Researcher: The target is a DUF4390 domain-containing protein from a Gammaproteobacteria bacterium: MRYFVAFRYLLLSLSLVVSTGQAKTYISAVSTDKVQQTLQVNVKSHIELPEAVREAIHNGITLVFSYQFEIKKQRWYPTKSLATIRKNYHLSYSRMTEKYQIENPITFERETFNRLSSAVVAMQQLNDFPLILTSQLPKTPLTLAVRFRLTAENLPSYVRLERLFSDAWEADSKWSNWPIQLSEP

The starting nanobody, numbered sequentially along its chain, is: QVKLEESGGGSVQTGGSLRLTCAASGRNSVFLAMGWFRQAPGKEREFVSGIYVVTGRTGYADSVKGRFTISRDNAKNTVDLQMNSLKPEDTAIYYCAADNDDNSIYKPEKYAYWGQGTQVTVSS

Here is the predicted structure of the unmutated complex.
């Protein structure tokens, strides 16, 4: 009787440890498709912005978030990236319009949102993003490493220093590795 | 081992045109950003034009906008710079640059690979 109760608490404690081991921001799914000459990527993530980050945006700081992609040969040892690709989001708040906006810094396309949470949800799904030309890739097994992060761009110096000692600005995912499939179904 | 080779340089009179070509070669080499820089005697190397290889988006220095056009040929793995309405101040050594990171096309320190350069001379 007492040992069965101890087993139940041990199993609960193990499940709690597993639950607390997962980062608050994480990549949940990645797929790749060949479309014509281009390898496209789809990413699903869960993004949690800490209060300091949310306050900075609302106070008019433009923050730069990024999906970072590294293409590597699949090896038993670490290899240099063949390519590093970024999808950047410039997230800001306009007091004049009382809207949040995400801007693509390359195309200057904008999307606006009434709530910060809607802007965050929009960043959690990246669809049909042109990653790389397939002709540039070797015909060996490849891995796609993916992460989401708050970049240091536009951050005040005191924030860059604080990030070294505190999780108050933590919005980054860990790197996750995904196979690249170049063959058609 | 990446190799960038420029061609198409030479001498032309003011108002003339030249087309520069940068051919990129090397096994296991991926180029996501390609650009042209130039350096006149006694001056710092300056950005002329660049292209994001995958999207085809381009950038130009203000001094060359409307006169120069960058383009790429994916089949030949080349990047061209069409230079029209050339002026004496365009006289410089033109360098091709490339990188396997698409972070920026504008900054010379973001490019890992450089060609040897080709001379462009515009006489008055």
């Amino acid at each position: 009787m007492r040992y069965f109760v101890a087993f139940r608490y041990l199993l609960l404690s193990l499940s709690l440890v597993v639950s607390t081991g997962q980062a608050k921001t994480y990549i949940s799914a990645v797929s790749t498709d060949k479309v014509q000459q281009t390898l496209q990527v789809n990413v699903k993530s869960h993004i949690e912005l800490p209060e300091a980050v949310r306050e900075a945006i609302h106070n008019g700081i433009t923050l730069v978030f990024s999906y970072q992609f590294e293409i590597k040969k699949q090896r038993w040892y670490p290899t240099k990236s063949l390519a590093t690709i970024r999808k950047n989001y410039h997230l800001s708040y306009s007091r004049m319009t009382e809207k949040y906006q995400i801007e693509n810094p390359i195309t200057f396309e904008r999307e606006t949102f009434n709530r910060l949470s809607s802007a965050v949800v929009a960043m959690q799904q990246l669809n049909d993003f042109p990653l790389i030309l397939t002709s540039q890739l070797p015909k060996t097994p490849l891995t796609l490493a993916v992460r989401f992060r708050l970049t240091a761009e536009n951050l005040p110096s005191y924030v860059r220093l604080e990030r070294l000692f505190s999780d108050a600005w933590e919005a980054d995912s860990k790197w996750s590795n995904w196979p690249i499939q170049l063959s058609e179904p | 081992q990446v190799k960038l080779e420029e061609s198409g340089g030479g001498s032309v009179q003011t108002g003339g045109s030249l087309r520069l070509t940068c051919a990129a070669s090397g096994r296991n080499s991926v180029f996501l950003a390609m650009g042209w820089f130039r350096q006149a005697p006694g001056k710092e190397r300056e950005f002329v034009s660049g292209i994001y290889v995958v999207t085809g988006r381009t950038g130009y220095a203000d001094s060359v906008k409307g006169r120069f056009t960058i383009s790429r040929d994916n089949a030949k793995n080349t990047v061209d710079l069409q230079m029209n309405s050339l002026k004496p101040e365009d006289t410089a050594i033109y360098y091709c640059a490339a990188d396997n990171d698409d972070n920026s096309i504008y900054k010379p320190e973001k490019y890992a690979y450089w060609g040897q350069g080709t001379q462009v001379t515009v006489s008055s």

Modeller: All structures and binding effects here are computed predictions, not measurements.

Researcher: Does D102L make the nanobody a better or a worse binder?

Modeller: A worse one, by prediction. In CDR3, D102 hydrogen-bonds to the target backbone at T84 and R86 and rests against I85. Leucine keeps no steady contact, and binder L32 loses target A83 and I132. The starting design remains the incumbent.

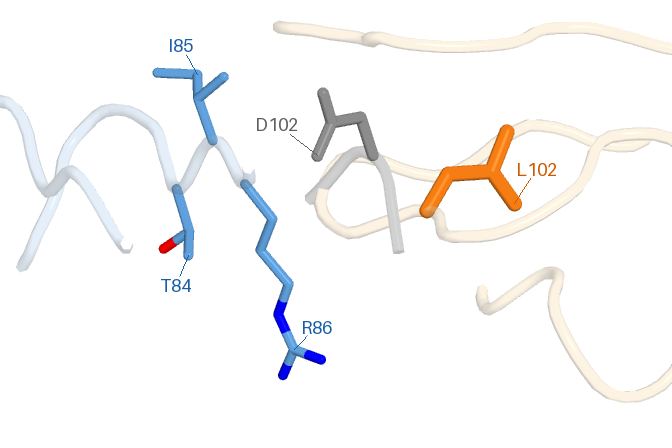
D102L beside target T84, I85 and R86, with the old side chain gray, the new one orange and target residues blue. Here and below, any dashes link polar atoms that lie close in one sampled model; the discussion ignores those that don't recur across predictions.

Researcher: Would D102Q bind less well than the incumbent?

Modeller: No, it is predicted to bind better and becomes the incumbent. Hydrogen bonds from binder positions 100 and 102 are lost, but glutamine stays against target I85, and binder T55 gains target P130. Keeping I85 may be what separates glutamine from leucine.

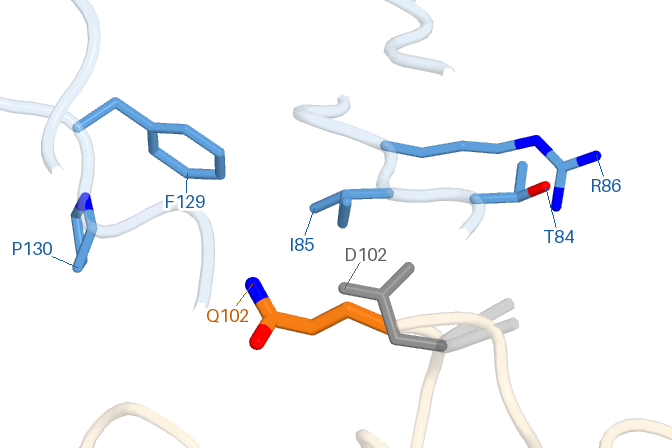
D102Q with target T84, I85, R86, F129 and P130.

Researcher: Describe the change in predicted affinity from V54A.

Modeller: Predicted affinity falls sharply. V54 in CDR2 nestles against target P130, L131 and I132, and the variant has no reliable placement. Shortening the side chain may remove hydrophobic contact that this incumbent depends on.

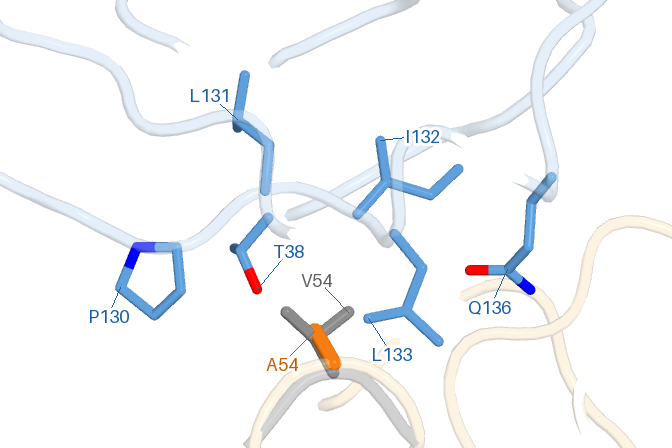
V54A with target T38, P130 through L133, and Q136.

Researcher: Might V53W be expected to bind more poorly?

Modeller: No; predicted binding is similar, and valine stays. Both side chains at this CDR2 position only graze target L133 and Q136, so the large ring apparently finds little extra surface to bury.

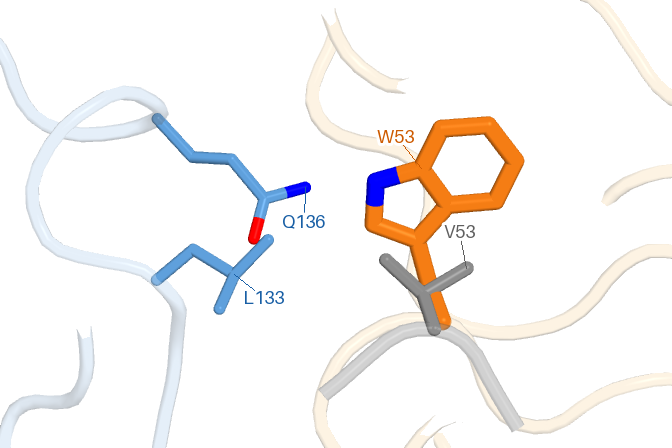
V53W beside target L133 and Q136.

Researcher: Is the binder better or worse with N103D?

Modeller: Neither; modelled binding stays comparable, and the incumbent stands. N103 in CDR3 skims target R86 and N88, while aspartate hydrogen-bonds to N88. That bond may only repay the cost of shedding water.

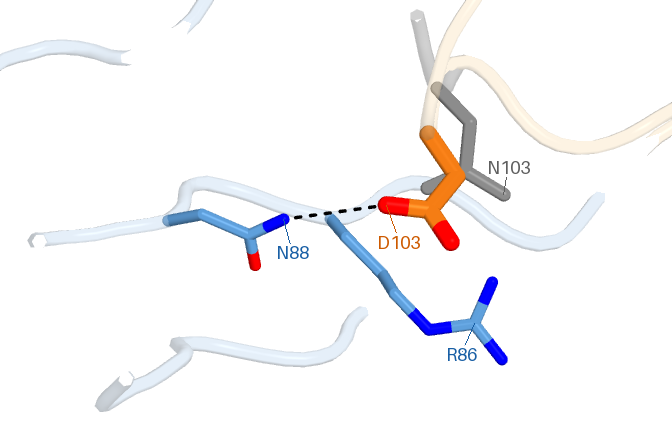
N103D beside target R86 and N88.

Researcher: Would Y52R bind less well than the incumbent?

Modeller: Yes, far less well in the prediction. Y52 in CDR2 lies against target I106, and with arginine no dependable complex emerges. A charged group probably suits that hydrophobic side chain less than an aromatic ring does.

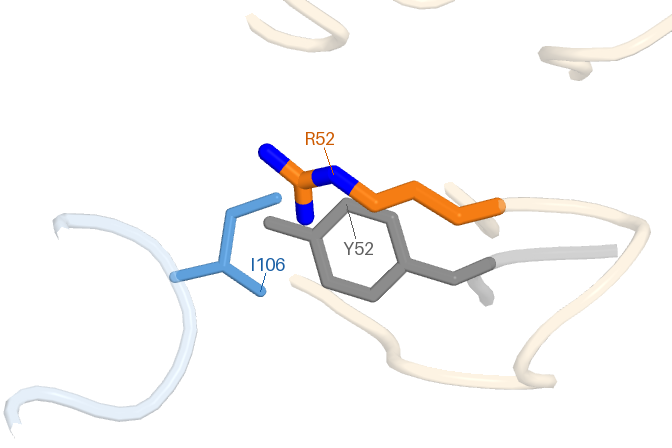
Y52R beside target I106.

Researcher: How does predicted affinity change with R57Y, D101I, N103D and S104N together?

Modeller: It rises, and all four are carried forward. In CDR2, Y57 keeps arginine's contact with target T107 and adds I106, including a hydrogen bond to its backbone. In CDR3, I101 stays on target T84 but gives up the R86 salt bridge, which D103 takes over while bonding to N88. N104 reaches target I106, where serine had no steady partner.

Binder Y106 also engages target I106, and binder Q102 pairs backbones with target R86. N103D alone was neutral, and no single mutation can take the credit.

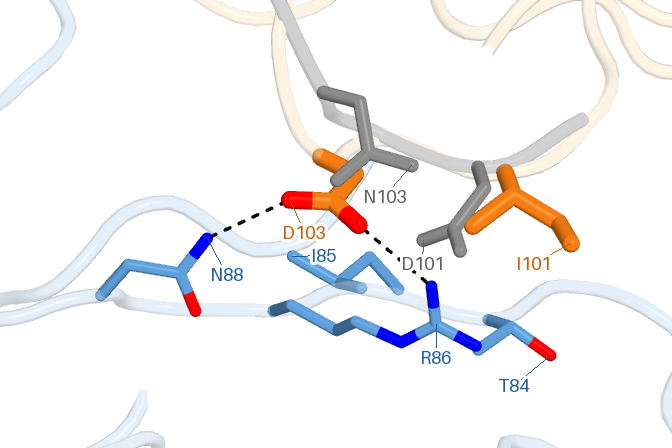
N103D and D101I with target T84, I85, R86 and N88.

Researcher: Might V30R, I101H, I105V and Y106R together bind more poorly?

Modeller: Yes, much poorer binding is expected, with no trustworthy pose. In the incumbent, V30 in CDR1 touches target Q136, I101 meets target T84, I105 brushes target I106, and Y106 covers target I106 and F108. Replacing that ring with a charge may hurt, but the mutations cannot be separated.

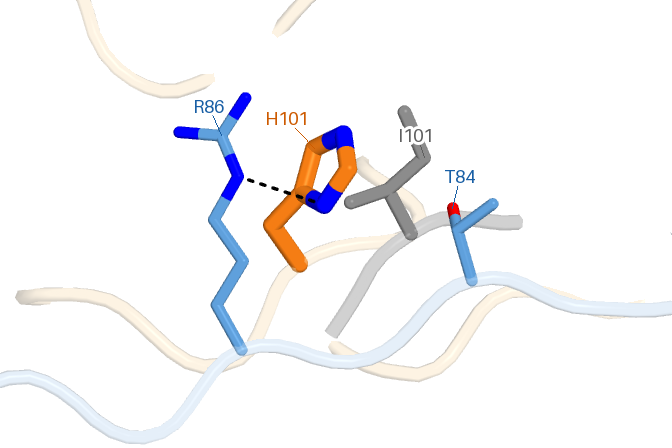
I101H beside target T84 and R86.

Researcher: Do S29F and V54A together make a better or a worse binder?

Modeller: A better one, as modelled, and both are kept. Position 29 in CDR1 has no lasting contact either way. Where valine spanned target P130 through L133, A54 keeps I132 and hydrogen-bonds through its backbone to target T38. Binder N100 regains its bond to target L82.

V54A alone did badly earlier, so either F29 or the intervening mutations may make alanine acceptable.

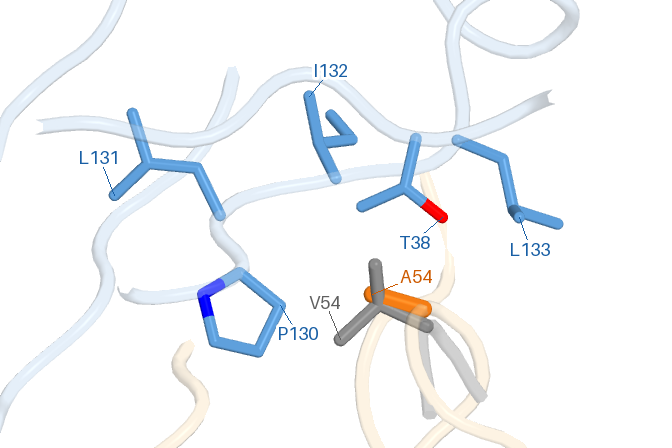
V54A with target T38 and P130 through L133.

Researcher: Would E109D bind less well than the incumbent?

Modeller: No, it is computed to bind better and becomes the incumbent. Neither residue at this CDR3 position steadily touches the target, so the contacts do not explain the gain.

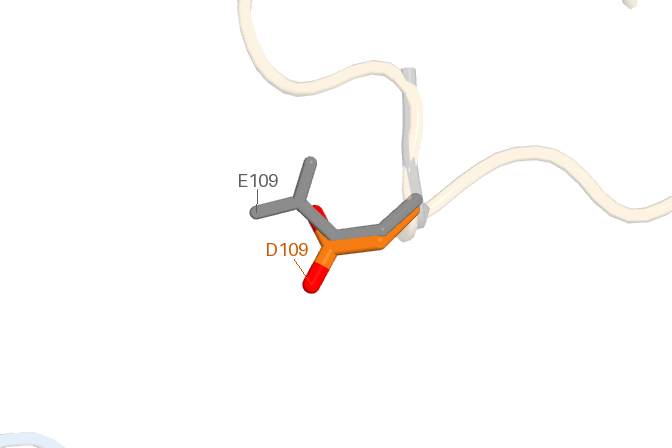
E109D, with no target residue close enough to be drawn.

Researcher: Describe what N104A does to predicted affinity.

Modeller: It drops steeply. N104 sits against target I106, whereas alanine merely brushes P105. Binder Y57 and N100 also lose hydrogen bonds to the target backbone, and D103 fits less closely against target R86. Asparagine may therefore help position its neighbours as well as touch the target.

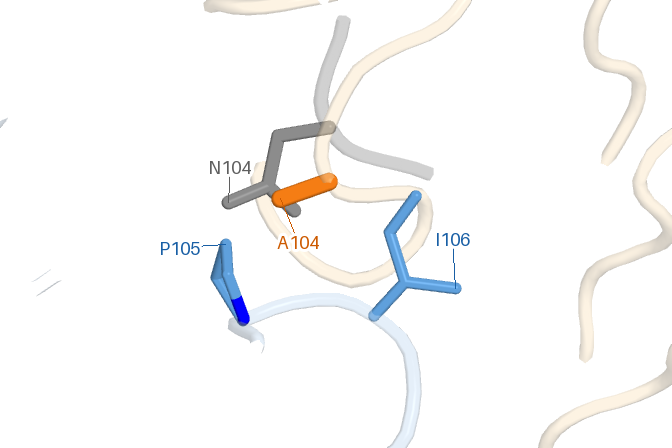
N104A beside target P105 and I106.

Researcher: Might V53T with I101A bind more poorly?

Modeller: Yes, poorer binding is expected. T53 makes fuller contact with target L133, and A101 still meets T84, but binder N100 loses its bond to target L82. Alanine may support CDR3 less well than isoleucine, though neither mutation is isolated.

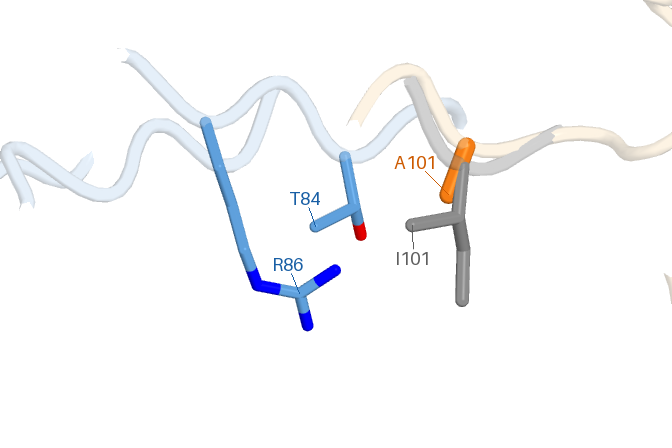
I101A beside target T84 and R86.

Researcher: Is the binder better or worse with V53L and I101D?

Modeller: Much worse, by prediction. L53 remains marginal at the interface, while D101 keeps target T84 and forms a salt bridge with R86. Binder V30 gains target A83, but N100 again loses its bond to target L82. With binder D103 already serving R86, another acid may cost more to desolvate than it returns, although L53 could contribute.

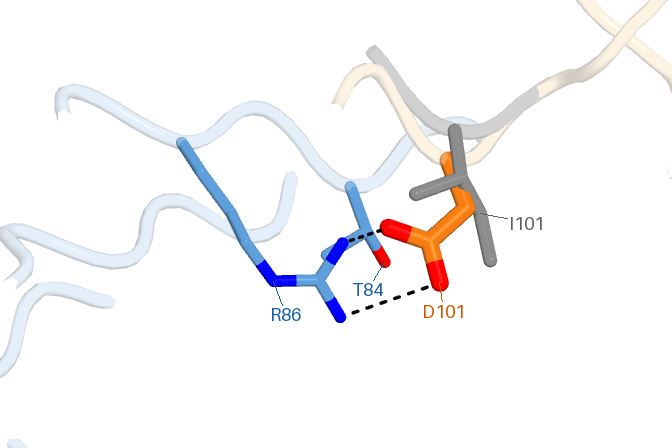
I101D beside target T84 and R86.

Researcher: Would L32D with Y57M bind less well than the incumbent?

Modeller: Yes, predicted binding is far weaker, and the variant cannot be placed with confidence. L32 in CDR1 contacts target A83, I85 and I132, a nonpolar patch likely to disfavor a carboxylate. Methionine also lacks the ring and hydroxyl that Y57 brings to target I106 and T107. Either change could be responsible.

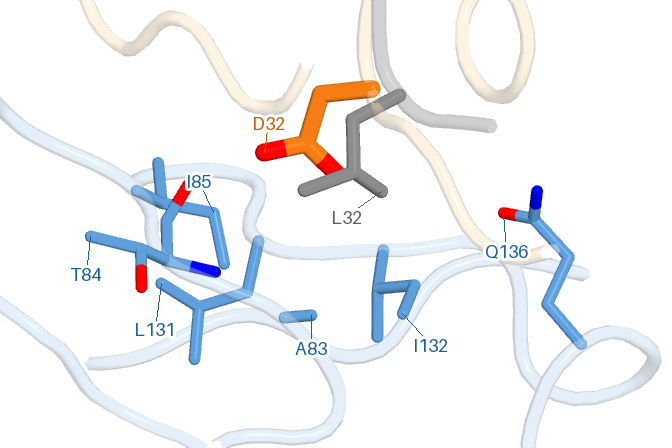
L32D laid onto the earlier design's pose, with target residues including A83, I85 and I132.

Researcher: What change in predicted affinity follows N100G?

Modeller: A large fall. N100 in CDR3 bonds to the backbone of target L82 and pairs main chains with T84, whereas glycine hardly reaches T84. Losing the side-chain amide and adding flexibility probably loosens the loop from this target strand.

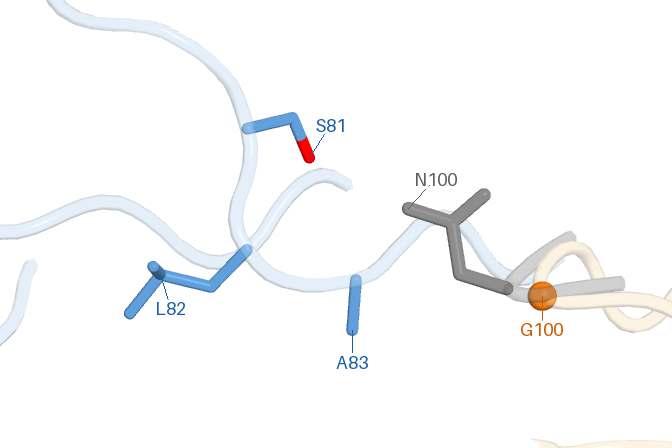
N100G beside target S81, L82 and A83.

Researcher: Might Y106F be expected to bind more poorly?

Modeller: Probably, though the prediction is uncertain, and tyrosine stays. Phenylalanine in this CDR3 position still leans on target I106 but loses the bond to its backbone and the contact with F108. That suggests the hydroxyl helps anchor the ring.

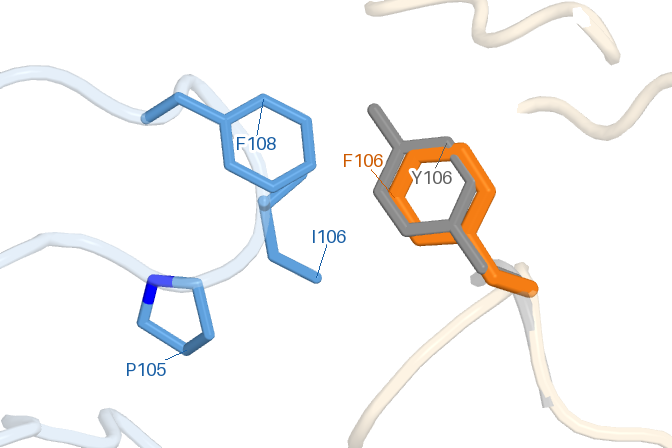
Binder Y106F with target P105, I106 and F108.

Researcher: Do I101D, Q102D, N104S and K110Y together give a better or a worse binder?

Modeller: A far worse one in the prediction, without a credible bound arrangement. Three mutations restore starting residues where the incumbent engages target T84 through R86 and I106. K110Y removes a positive charge near target R86, but any relief seems outweighed. Aspartates crowded at binder 101 to 103 may also repel one another.

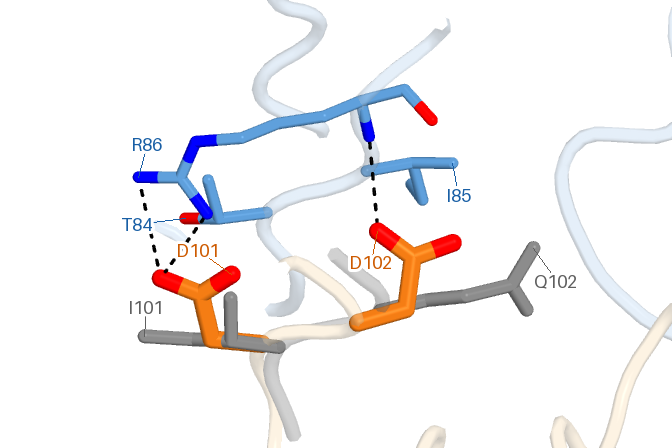
Q102D and I101D with target T84, I85 and R86.

Researcher: Which design is best overall?

Modeller: The incumbent carrying S29F, V54A, R57Y, D101I, D102Q, N103D, S104N and E109D. It is predicted to bind far better than the start, with a confidently modelled interface: QVKLEESGGGSVQTGGSLRLTCAASGRNFVFLAMGWFRQAPGKEREFVSGIYVATGYTGYADSVKGRFTISRDNAKNTVDLQMNSLKPEDTAIYYCAADNIQDNIYKPDKYAYWGQGTQVTVSS

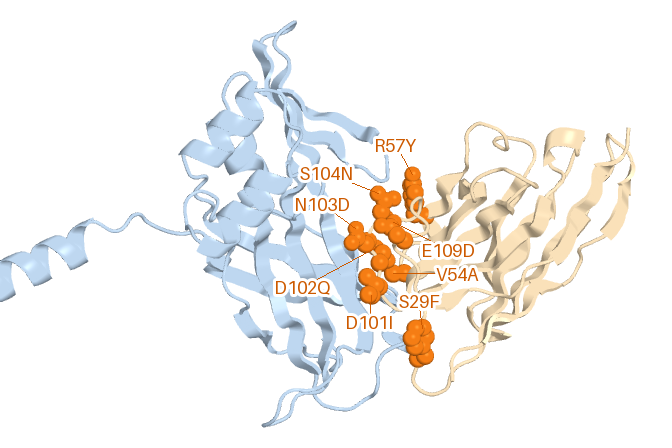
The final complex, with the target pale blue, the binder pale orange and side chains that differ from the start as orange spheres.

Researcher: What does this target want from a binder?

Modeller: The predictions favor a CDR3 that hydrogen-bonds along the target strand from L82 to R86. That means asparagine at binder 100, glutamine at 102, and isoleucine at 101 combined with aspartate at 103, which meets target R86 and N88. Around target I106, they favor binder N104 and tyrosines at 52, 57 and probably 106, offering both surface to bury and polar groups for the target backbone.

Binder L32 supplies nonpolar contact with target A83, I85 and I132, while the preferred size at binder 54 depends on the rest of the sequence. Aspartate at binder 109 is favored for reasons the contacts leave open.

The predictions argue against arginine at binder 52, glycine at 100, leucine at 102 and alanine at 104. Less directly, the combined variants warn against putting charges on the hydrophobic patches or restoring an acid at 101 once D103 is present.